# Fitting a nanobody to a DUF1493 protein

The target is a DUF1493 family protein from Nevskiaceae, possibly a single domain of it: MLKELKDSALSLAFKAFLNEKFKDYGEVLDCEFDTTANRLSLHALLRGESAPVSAAVERYKIKRDVAGAYIVLHELSSSREWLTRLLNALFAGKRYAVPAAVGALL

The starting binder is a nanobody: QVQLVETGGGLVQAGGSLRLSCVASGGDFRTLMMGWFRQAPGKERDFVAGIIISSGNTYYQDSVKGRFTISRDNAKNTVYLQMNSLKPEDTAVYYCKADVYDYERGGRIIEVWGRGTLVTVSS

Folding the sequences together gives this model.
């Protein structure tokens, strides 16, 4: 019960966050958290593309300190091999502060 | 290994209708998104329609909006493309595509394509 509500709330909040932050590059169409598996998946329509792509953070960790919550991304994947390589080069192993709405639910 | 099989292609007169089916089977997988692409002679393969499995949300190329409808049945491994008001420019090989989470490959997302089904729309 709580997991399903939490995962749905996280998915909505993070989708909204990504769409606000990255609106110039495309639109996140759907976002799905699995807080049991520490996995996040999404579908996006990138600017200039006619078809959506599927992508995921296959494993994440949450770290917390007095300043807030952070997400660390360990492995990313997507439906395109070149995009998988790019996502991992840009984001894997890095720490990101999460929005308060997302952090409160994690 | 996941396989996609399309059926329902054929020859139809302009203004007619066809319904394509695509069944995903084989292996240990979860479907994330399914959709249809088409390739006319001498052209690149173009997106036609897609459905995101988790939300049920659908997406269409502008040229087919209002004429084509993508859907799935309660068995989550089958999608349909209902094609109405067909035009000669809809003539193409229609390919089913699925983005799947492949548990046999350590849970990675992969892209799987069907072999295609020919749709010919005569004037």

The site is mostly a face of beta strands. It includes an acidic stretch at target Asp30 and Glu32, the opposite charges of Arg39 and Glu58, and a patch of small residues around Ser54, Ala55 and Ser77 to Ser79. A target loop runs from Ser50 to Pro52.

Residues are numbered sequentially along each chain, with no antibody numbering scheme, and belong to the binder unless marked as the target's. All structures and binding effects here are computed, and none is measured.

## The binding loops against the strands

Problem: What does Tyr101Arg do in CDR3?

Solution: Predicted affinity is higher, and this becomes the current lead. Tyr101 simply rests against target Arg39. Arginine keeps that packing while adding a hydrogen bond to target Ser41 and a salt bridge to target Glu58, which seem to outweigh the like charge of target Arg39. Arg30 also ends up farther from that charge.

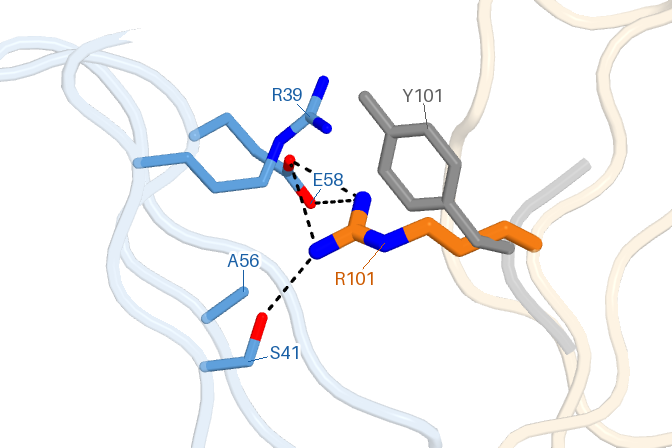
Tyr101Arg beside target Arg39, Ser41 and Glu58, with the old side chain gray, the new one orange and target residues blue. Throughout, dashed lines are the polar contacts of just the one model drawn; the discussion ignores those that don't recur across predictions.

Problem: How does Met33Glu + Ser54Arg fare, across CDR1 and CDR2?

Solution: It is far less likely to bind, by the model, which cannot place it reliably. In the current lead, Met33 lies against target Pro52 and Ser54 hydrogen-bonds to target Asp30. Putting a charge against the nonpolar proline may be costly, but this trial cannot separate the swaps.

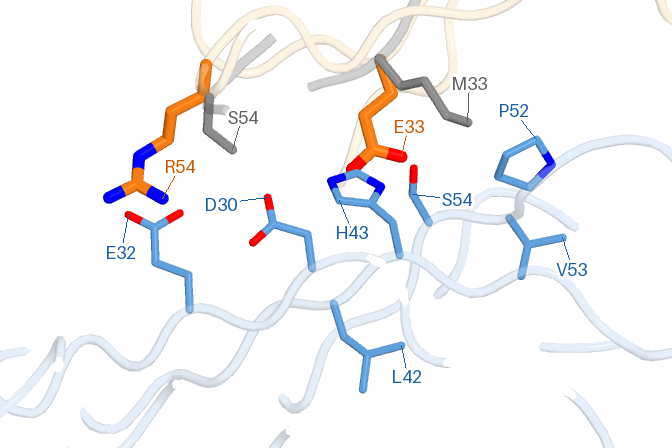
Met33Glu + Ser54Arg laid onto the earlier design's pose, near target Asp30, Glu32, His43 and Pro52.

Problem: What happens with Ile52Tyr + Tyr59His in CDR2?

Solution: The variant is predicted to bind more weakly. Tyr52 meets target Leu29, Asp30 and His43 as isoleucine does, and His59 still meets target Leu29. The losses are nearby: Met33 leaves target Pro52, Phe47 leaves target Ser50, and Ser54 loses its hydrogen bond to target Asp30. The new shapes may shift how the binder sits.

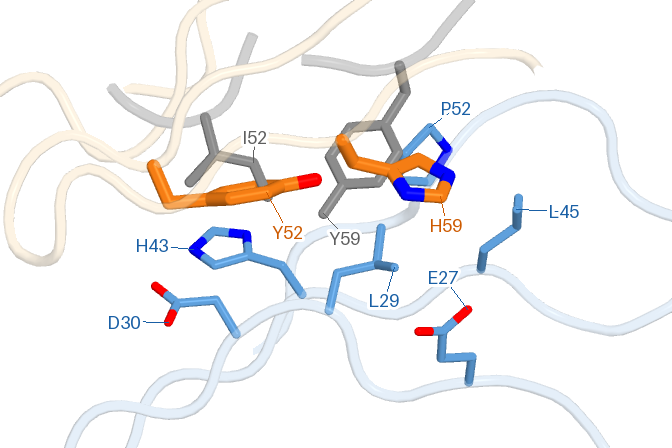
Ile52Tyr + Tyr59His among target Leu29, Asp30, His43 and Pro52.

Problem: What about Arg101Ile?

Solution: Predicted affinity is much lower, and no dependable pose emerges. Isoleucine is short and nonpolar, so it cannot reproduce arginine's bonds to target Ser41 and Glu58, a likely reason for the drop.

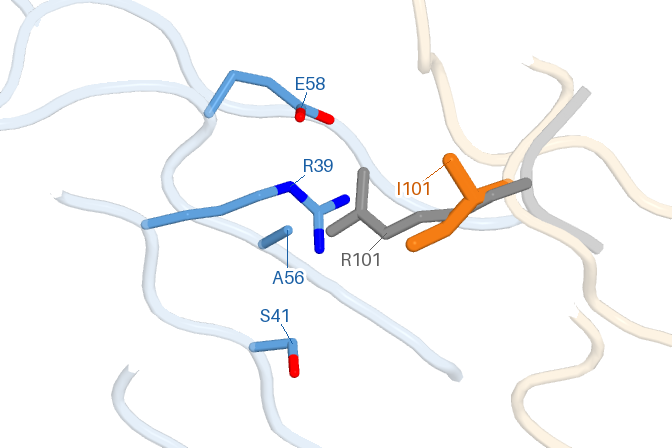
Arg101Ile with target Arg39, Ser41 and Glu58.

## CDR3 and the surroundings of target Pro52

Problem: How does CDR3 respond to Asp99Ser?

Solution: The swap is expected to hurt. Asp99 packs against and hydrogen-bonds to target Ser54 and Ser79. Serine keeps only the bond to target Ser54, probably because it is too short to span the gap.

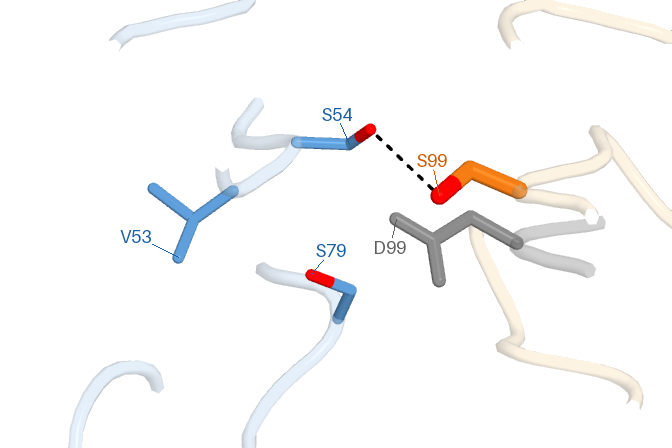
Asp99Ser near target Val53, Ser54 and Ser79.

Problem: What comes of Leu32Ala + Tyr59Ser?

Solution: This is a far poorer predicted binder, with an uncertain placement. Leu32, in CDR1, only grazes target His43, while Tyr59 leans on target Leu29. Both swaps remove nonpolar bulk, which could weaken the interface or the support for the loops.

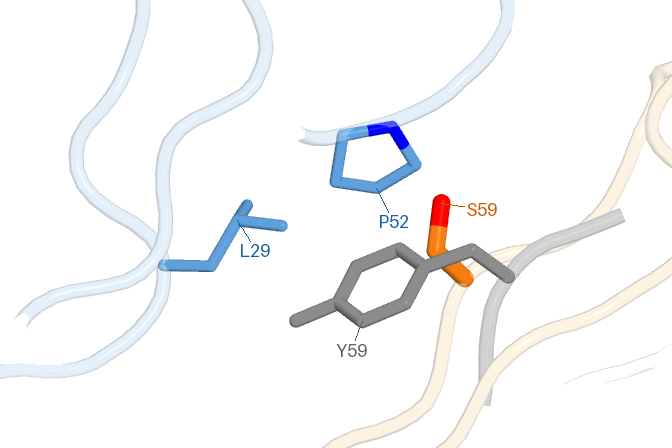
The Tyr59Ser swap beside target Leu29 and Pro52.

Problem: Where does Arg101Trp leave the design?

Solution: It is predicted to bind more weakly. Tryptophan packs against target Arg39 but gives up the bonds to target Ser41 and Glu58, and a new contact between Ile109 and target Ala56 does not compensate. Comparing tyrosine, isoleucine and tryptophan with arginine suggests that this position needs both reach and a charged tip.

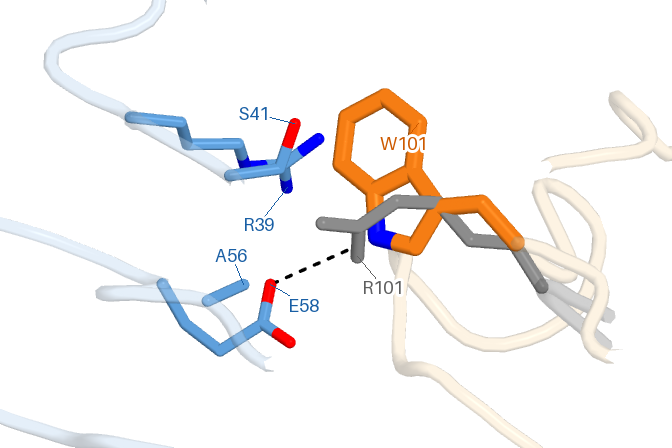
Arg101Trp facing target Arg39, Ser41, Ala56 and Glu58.

Problem: What is the effect of Met33Val + Glu111Asp?

Solution: Binding is much less likely, by the model, and the pose is unresolved. Both side chains get shorter. Met33 normally reaches target Pro52, whereas Glu111, in CDR3, only brushes target Ser79. Lost reach at position 33 is plausible, but either swap could be responsible.

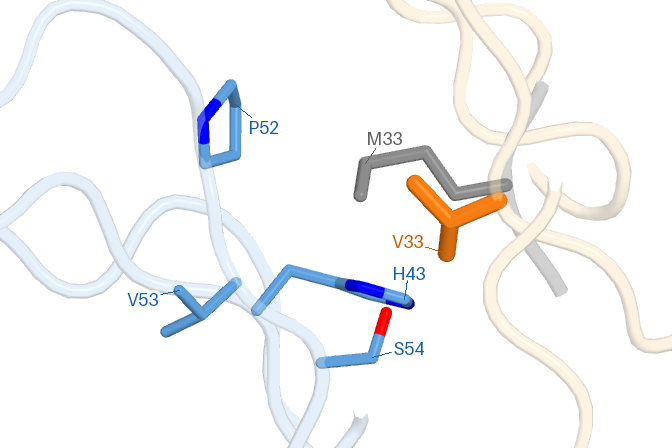
The Met33Val swap laid onto the earlier design's pose, near target His43, Pro52 and Val53.

Problem: How does Tyr59Val + Gly107Lys compare?

Solution: It is a better predicted binder and becomes the current lead. Val59 only lightly contacts target Leu29 and Pro52, but Asn57 gains a hydrogen bond to the backbone of target Leu29, and Met33 now reaches target Val53. Removing the ring may let these neighbours settle closer. Gly107 skims target Glu58, while Lys107 sits near the like charge of target Arg39, which explains no gain.

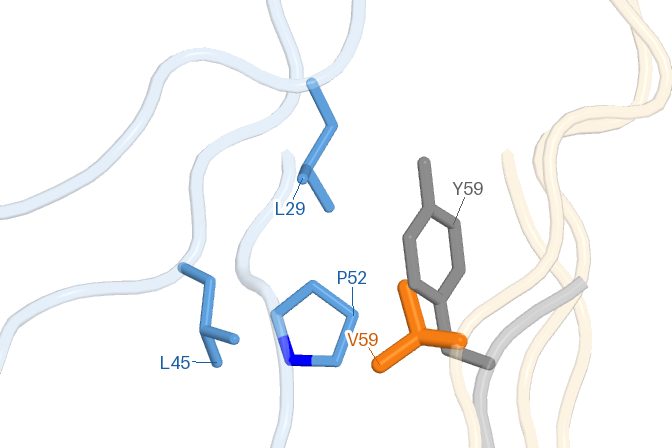
The Tyr59Val swap with target Leu29, Leu45 and Pro52.

Problem: What does Met33Val + Glu111Leu do to this design?

Solution: Predicted affinity is far lower. Val33 meets target His43 in place of Pro52 and Val53. Leu111 presses against target Ser79, which glutamate only skirts, and Ile109 loses target Ala55. Methionine's flexible length again looks useful, although position 111 also changes.

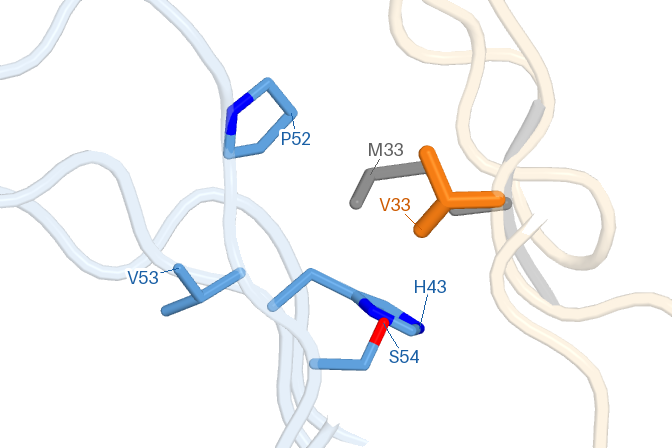
The Met33Val swap among target His43, Pro52, Val53 and Ser54.

## The serine patch and the acidic stretch

Problem: What follows from Ile109Val in CDR3?

Solution: The binder is predicted to hold more weakly. Ile109 covers target Ala55, Ser78 and Ser79, while valine, one carbon smaller, covers target Ser77 and Ser78. Arg108 gains a salt bridge to target Glu75, but that apparently cannot offset the thinner packing.

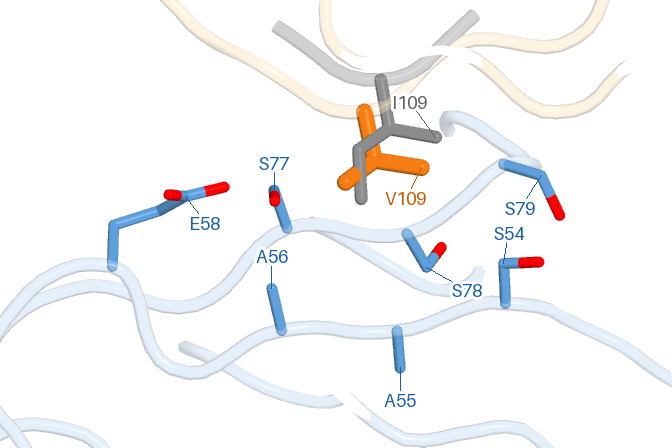
Ile109Val over target Ala55, Ser77, Ser78 and Ser79.

Problem: How does the tip of CDR2 take Ser54Asn + Ser55Pro?

Solution: The pair is expected to hurt. Both serines hydrogen-bond to target Asp30. Asn54 makes only glancing contact with target Asp30 and Glu32, and Pro55, which has no hydrogen-bond donor, merely rests on the aspartate. Ile52 loses that residue too, so the loop probably grips this stretch less well.

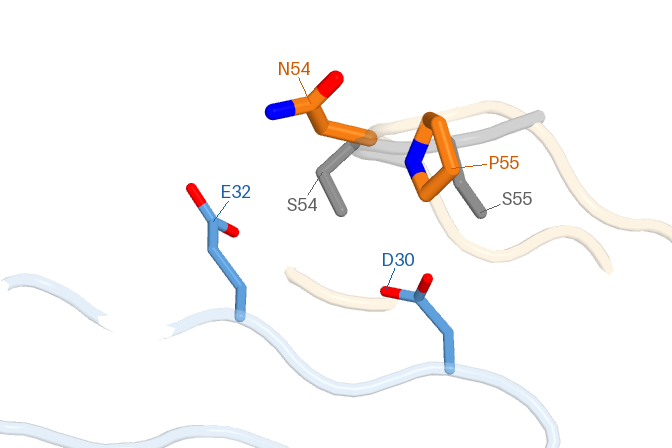
Ser54Asn + Ser55Pro opposite target Asp30 and Glu32.

Problem: What does Val59Tyr show, with Lys107 left in place?

Solution: Predicted affinity is lower. Tyrosine packs against target Leu29 again, but Asn57 loses its bond to that residue's backbone. This isolates a benefit of valine over tyrosine, and suggests that making room for a neighbour can matter more than direct contact.

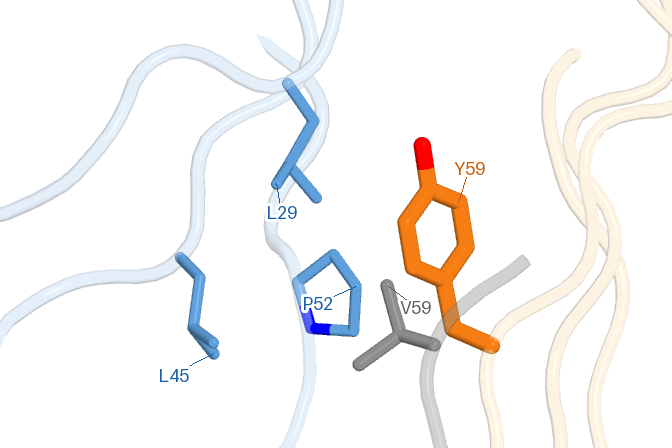
Val59Tyr next to target Leu29, Leu45 and Pro52.

Problem: How does Ile109Leu + Glu111Trp fare?

Solution: It is a much poorer predicted binder. Leu109 adds target Ser54 to isoleucine's contacts, Trp111 spreads over target Ser79, Arg80 and Glu81, and Arg108 pairs with target Glu75. Across the interface, Ser55 loses its hydrogen bond to target Asp30, and Lys107 moves away from target Arg39. The contacts do not account for so large a drop.

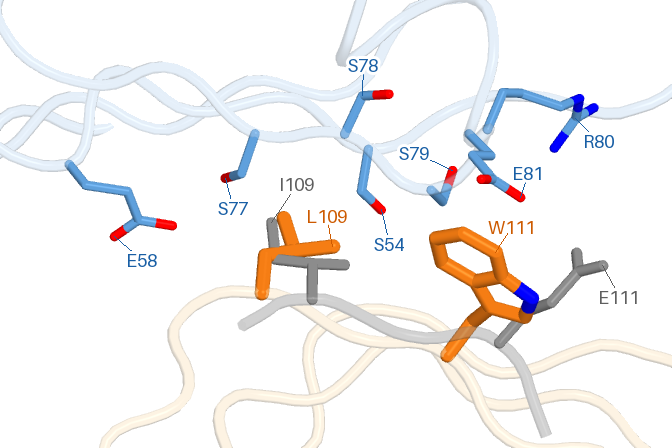
Ile109Leu + Glu111Trp along target Ser54 and Ser77 to Glu81.

Problem: What about Ser54Arg + Ile109Leu?

Solution: This variant is predicted to bind more tightly and becomes the current lead. Arg54 replaces serine's hydrogen bond to target Asp30 with a salt bridge, bonds to the backbone of target Cys31 and lies against target Glu32. A long, positive side chain suits this acidic stretch. Ser55 now packs against target Asp30 without a hydrogen bond, and Leu109 covers target Ser54, Ala55, Ser77 and Ser78.

Each swap also appears in an earlier, much weaker variant, which casts suspicion on their partners there, Glu33 and Trp111.

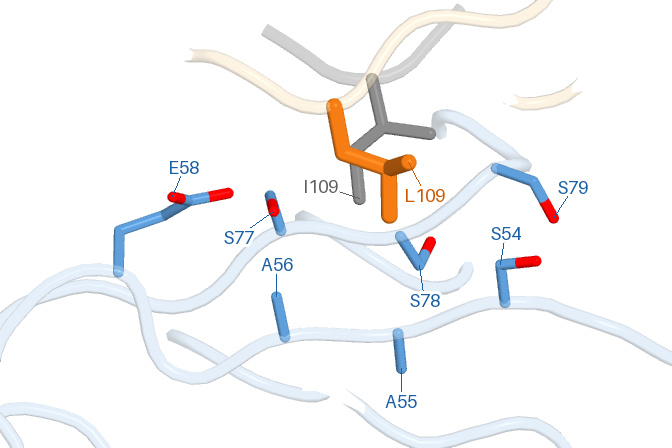
The Ile109Leu swap over target Ser54, Ala55, Ser77 and Ser78.

## The CDR2 tip and the other loops

Problem: What does Ser55Thr + Leu109Ile change?

Solution: Predicted affinity is about the same, so the current lead stays. Thr55 sits against target Asp30 as serine does, and Ile109 trades target Ser77 for Ser79. This hints that Arg54 supplies most of the preceding gain, though no trial tests it alone.

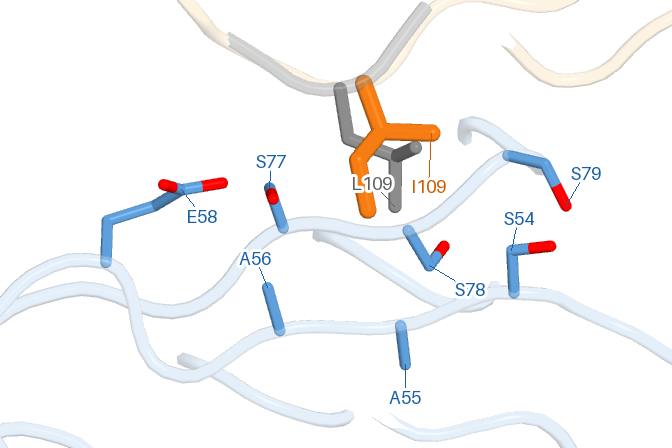
The Leu109Ile swap beside target Ser54, Ala55 and Ser77 to Ser79.

Problem: How does Ser55Arg + Lys97Ile turn out?

Solution: It is far less likely to bind, by the model, and has no trustworthy pose. Ser55 lies against target Asp30, while Lys97, at the base of CDR3, hardly reaches target Ser79. Another arginine might crowd Arg54, or isoleucine might disturb CDR3.

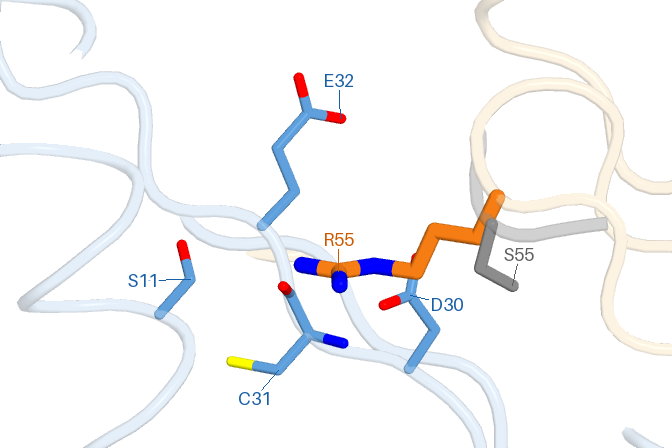
The Ser55Arg swap laid onto the earlier design's pose, near target Ser11, Asp30, Cys31 and Glu32.

Problem: What happens with Ser55Phe + Asp99Asn?

Solution: Predicted affinity is much lower, and the binder's position is unclear. Phenylalanine brings a large nonpolar ring to a spot beside target Asp30. Asparagine removes the charge from a side chain that hydrogen-bonds to target Ser54 and packs against target Ser79. Either could be costly.

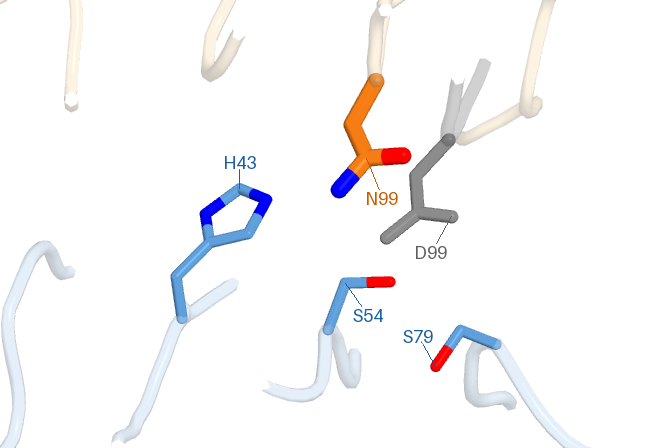
The Asp99Asn swap with target His43, Ser54 and Ser79.

Problem: What is the result of Arg30Lys + Leu109Ile?

Solution: Predicted binding is essentially unchanged, and the current lead is kept. Arg30, in CDR1, forms a salt bridge with target Glu32, whereas lysine finds no lasting partner. Ile109 again trades target Ser77 for Ser79, and Val59 slips off target Pro52. The lost salt bridge therefore seems dispensable here.

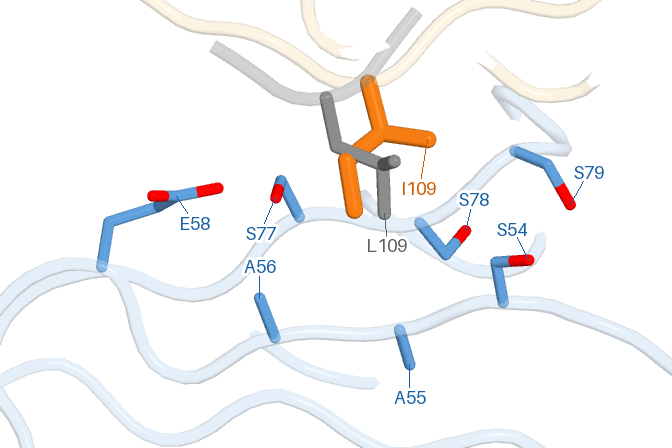
The Leu109Ile swap against target Ala55, Ser77, Ser78 and Ser79.

## The whole interface

The best design carries Ser54Arg + Tyr59Val + Tyr101Arg + Gly107Lys + Ile109Leu. It is a far better predicted binder than the start, and its interface is modelled with confidence.

Its sequence is: QVQLVETGGGLVQAGGSLRLSCVASGGDFRTLMMGWFRQAPGKERDFVAGIIIRSGNTVYQDSVKGRFTISRDNAKNTVYLQMNSLKPEDTAVYYCKADVRDYERGKRLIEVWGRGTLVTVSS

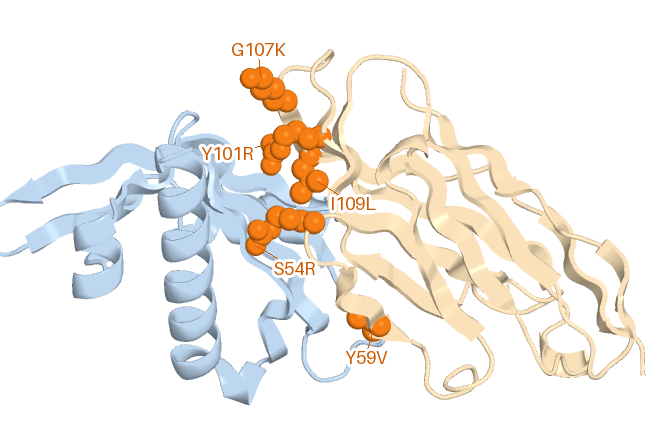
The final complex, with the target pale blue, the binder pale orange and side chains that differ from the start as orange spheres.

The predictions favor long, positive side chains where they can reach the target's acids: Arg101 for target Glu58 and, with less direct evidence, Arg54 for target Asp30. They favor aspartate at 99 against target Ser54 and Ser79, and leucine or isoleucine at 109 over the small residues beside them. Valine at 59 appears to leave Asn57 room to bond to the target's backbone. Met33, Phe37 and Phe47 pack around the target's Ser50 to Pro52 loop, and Ile52 rests on target Leu29, Asp30 and His43. Position 55 seems to suit a small hydroxyl side chain, and the value of Lys107 remains unproven.

The predictions argue against isoleucine or aromatic residues at 101, serine at 99, tyrosine at 59 and valine at 109. Replacing Met33 or Glu111, or putting a bulky residue at 55, also looks risky, although those swaps are only ever tested in pairs.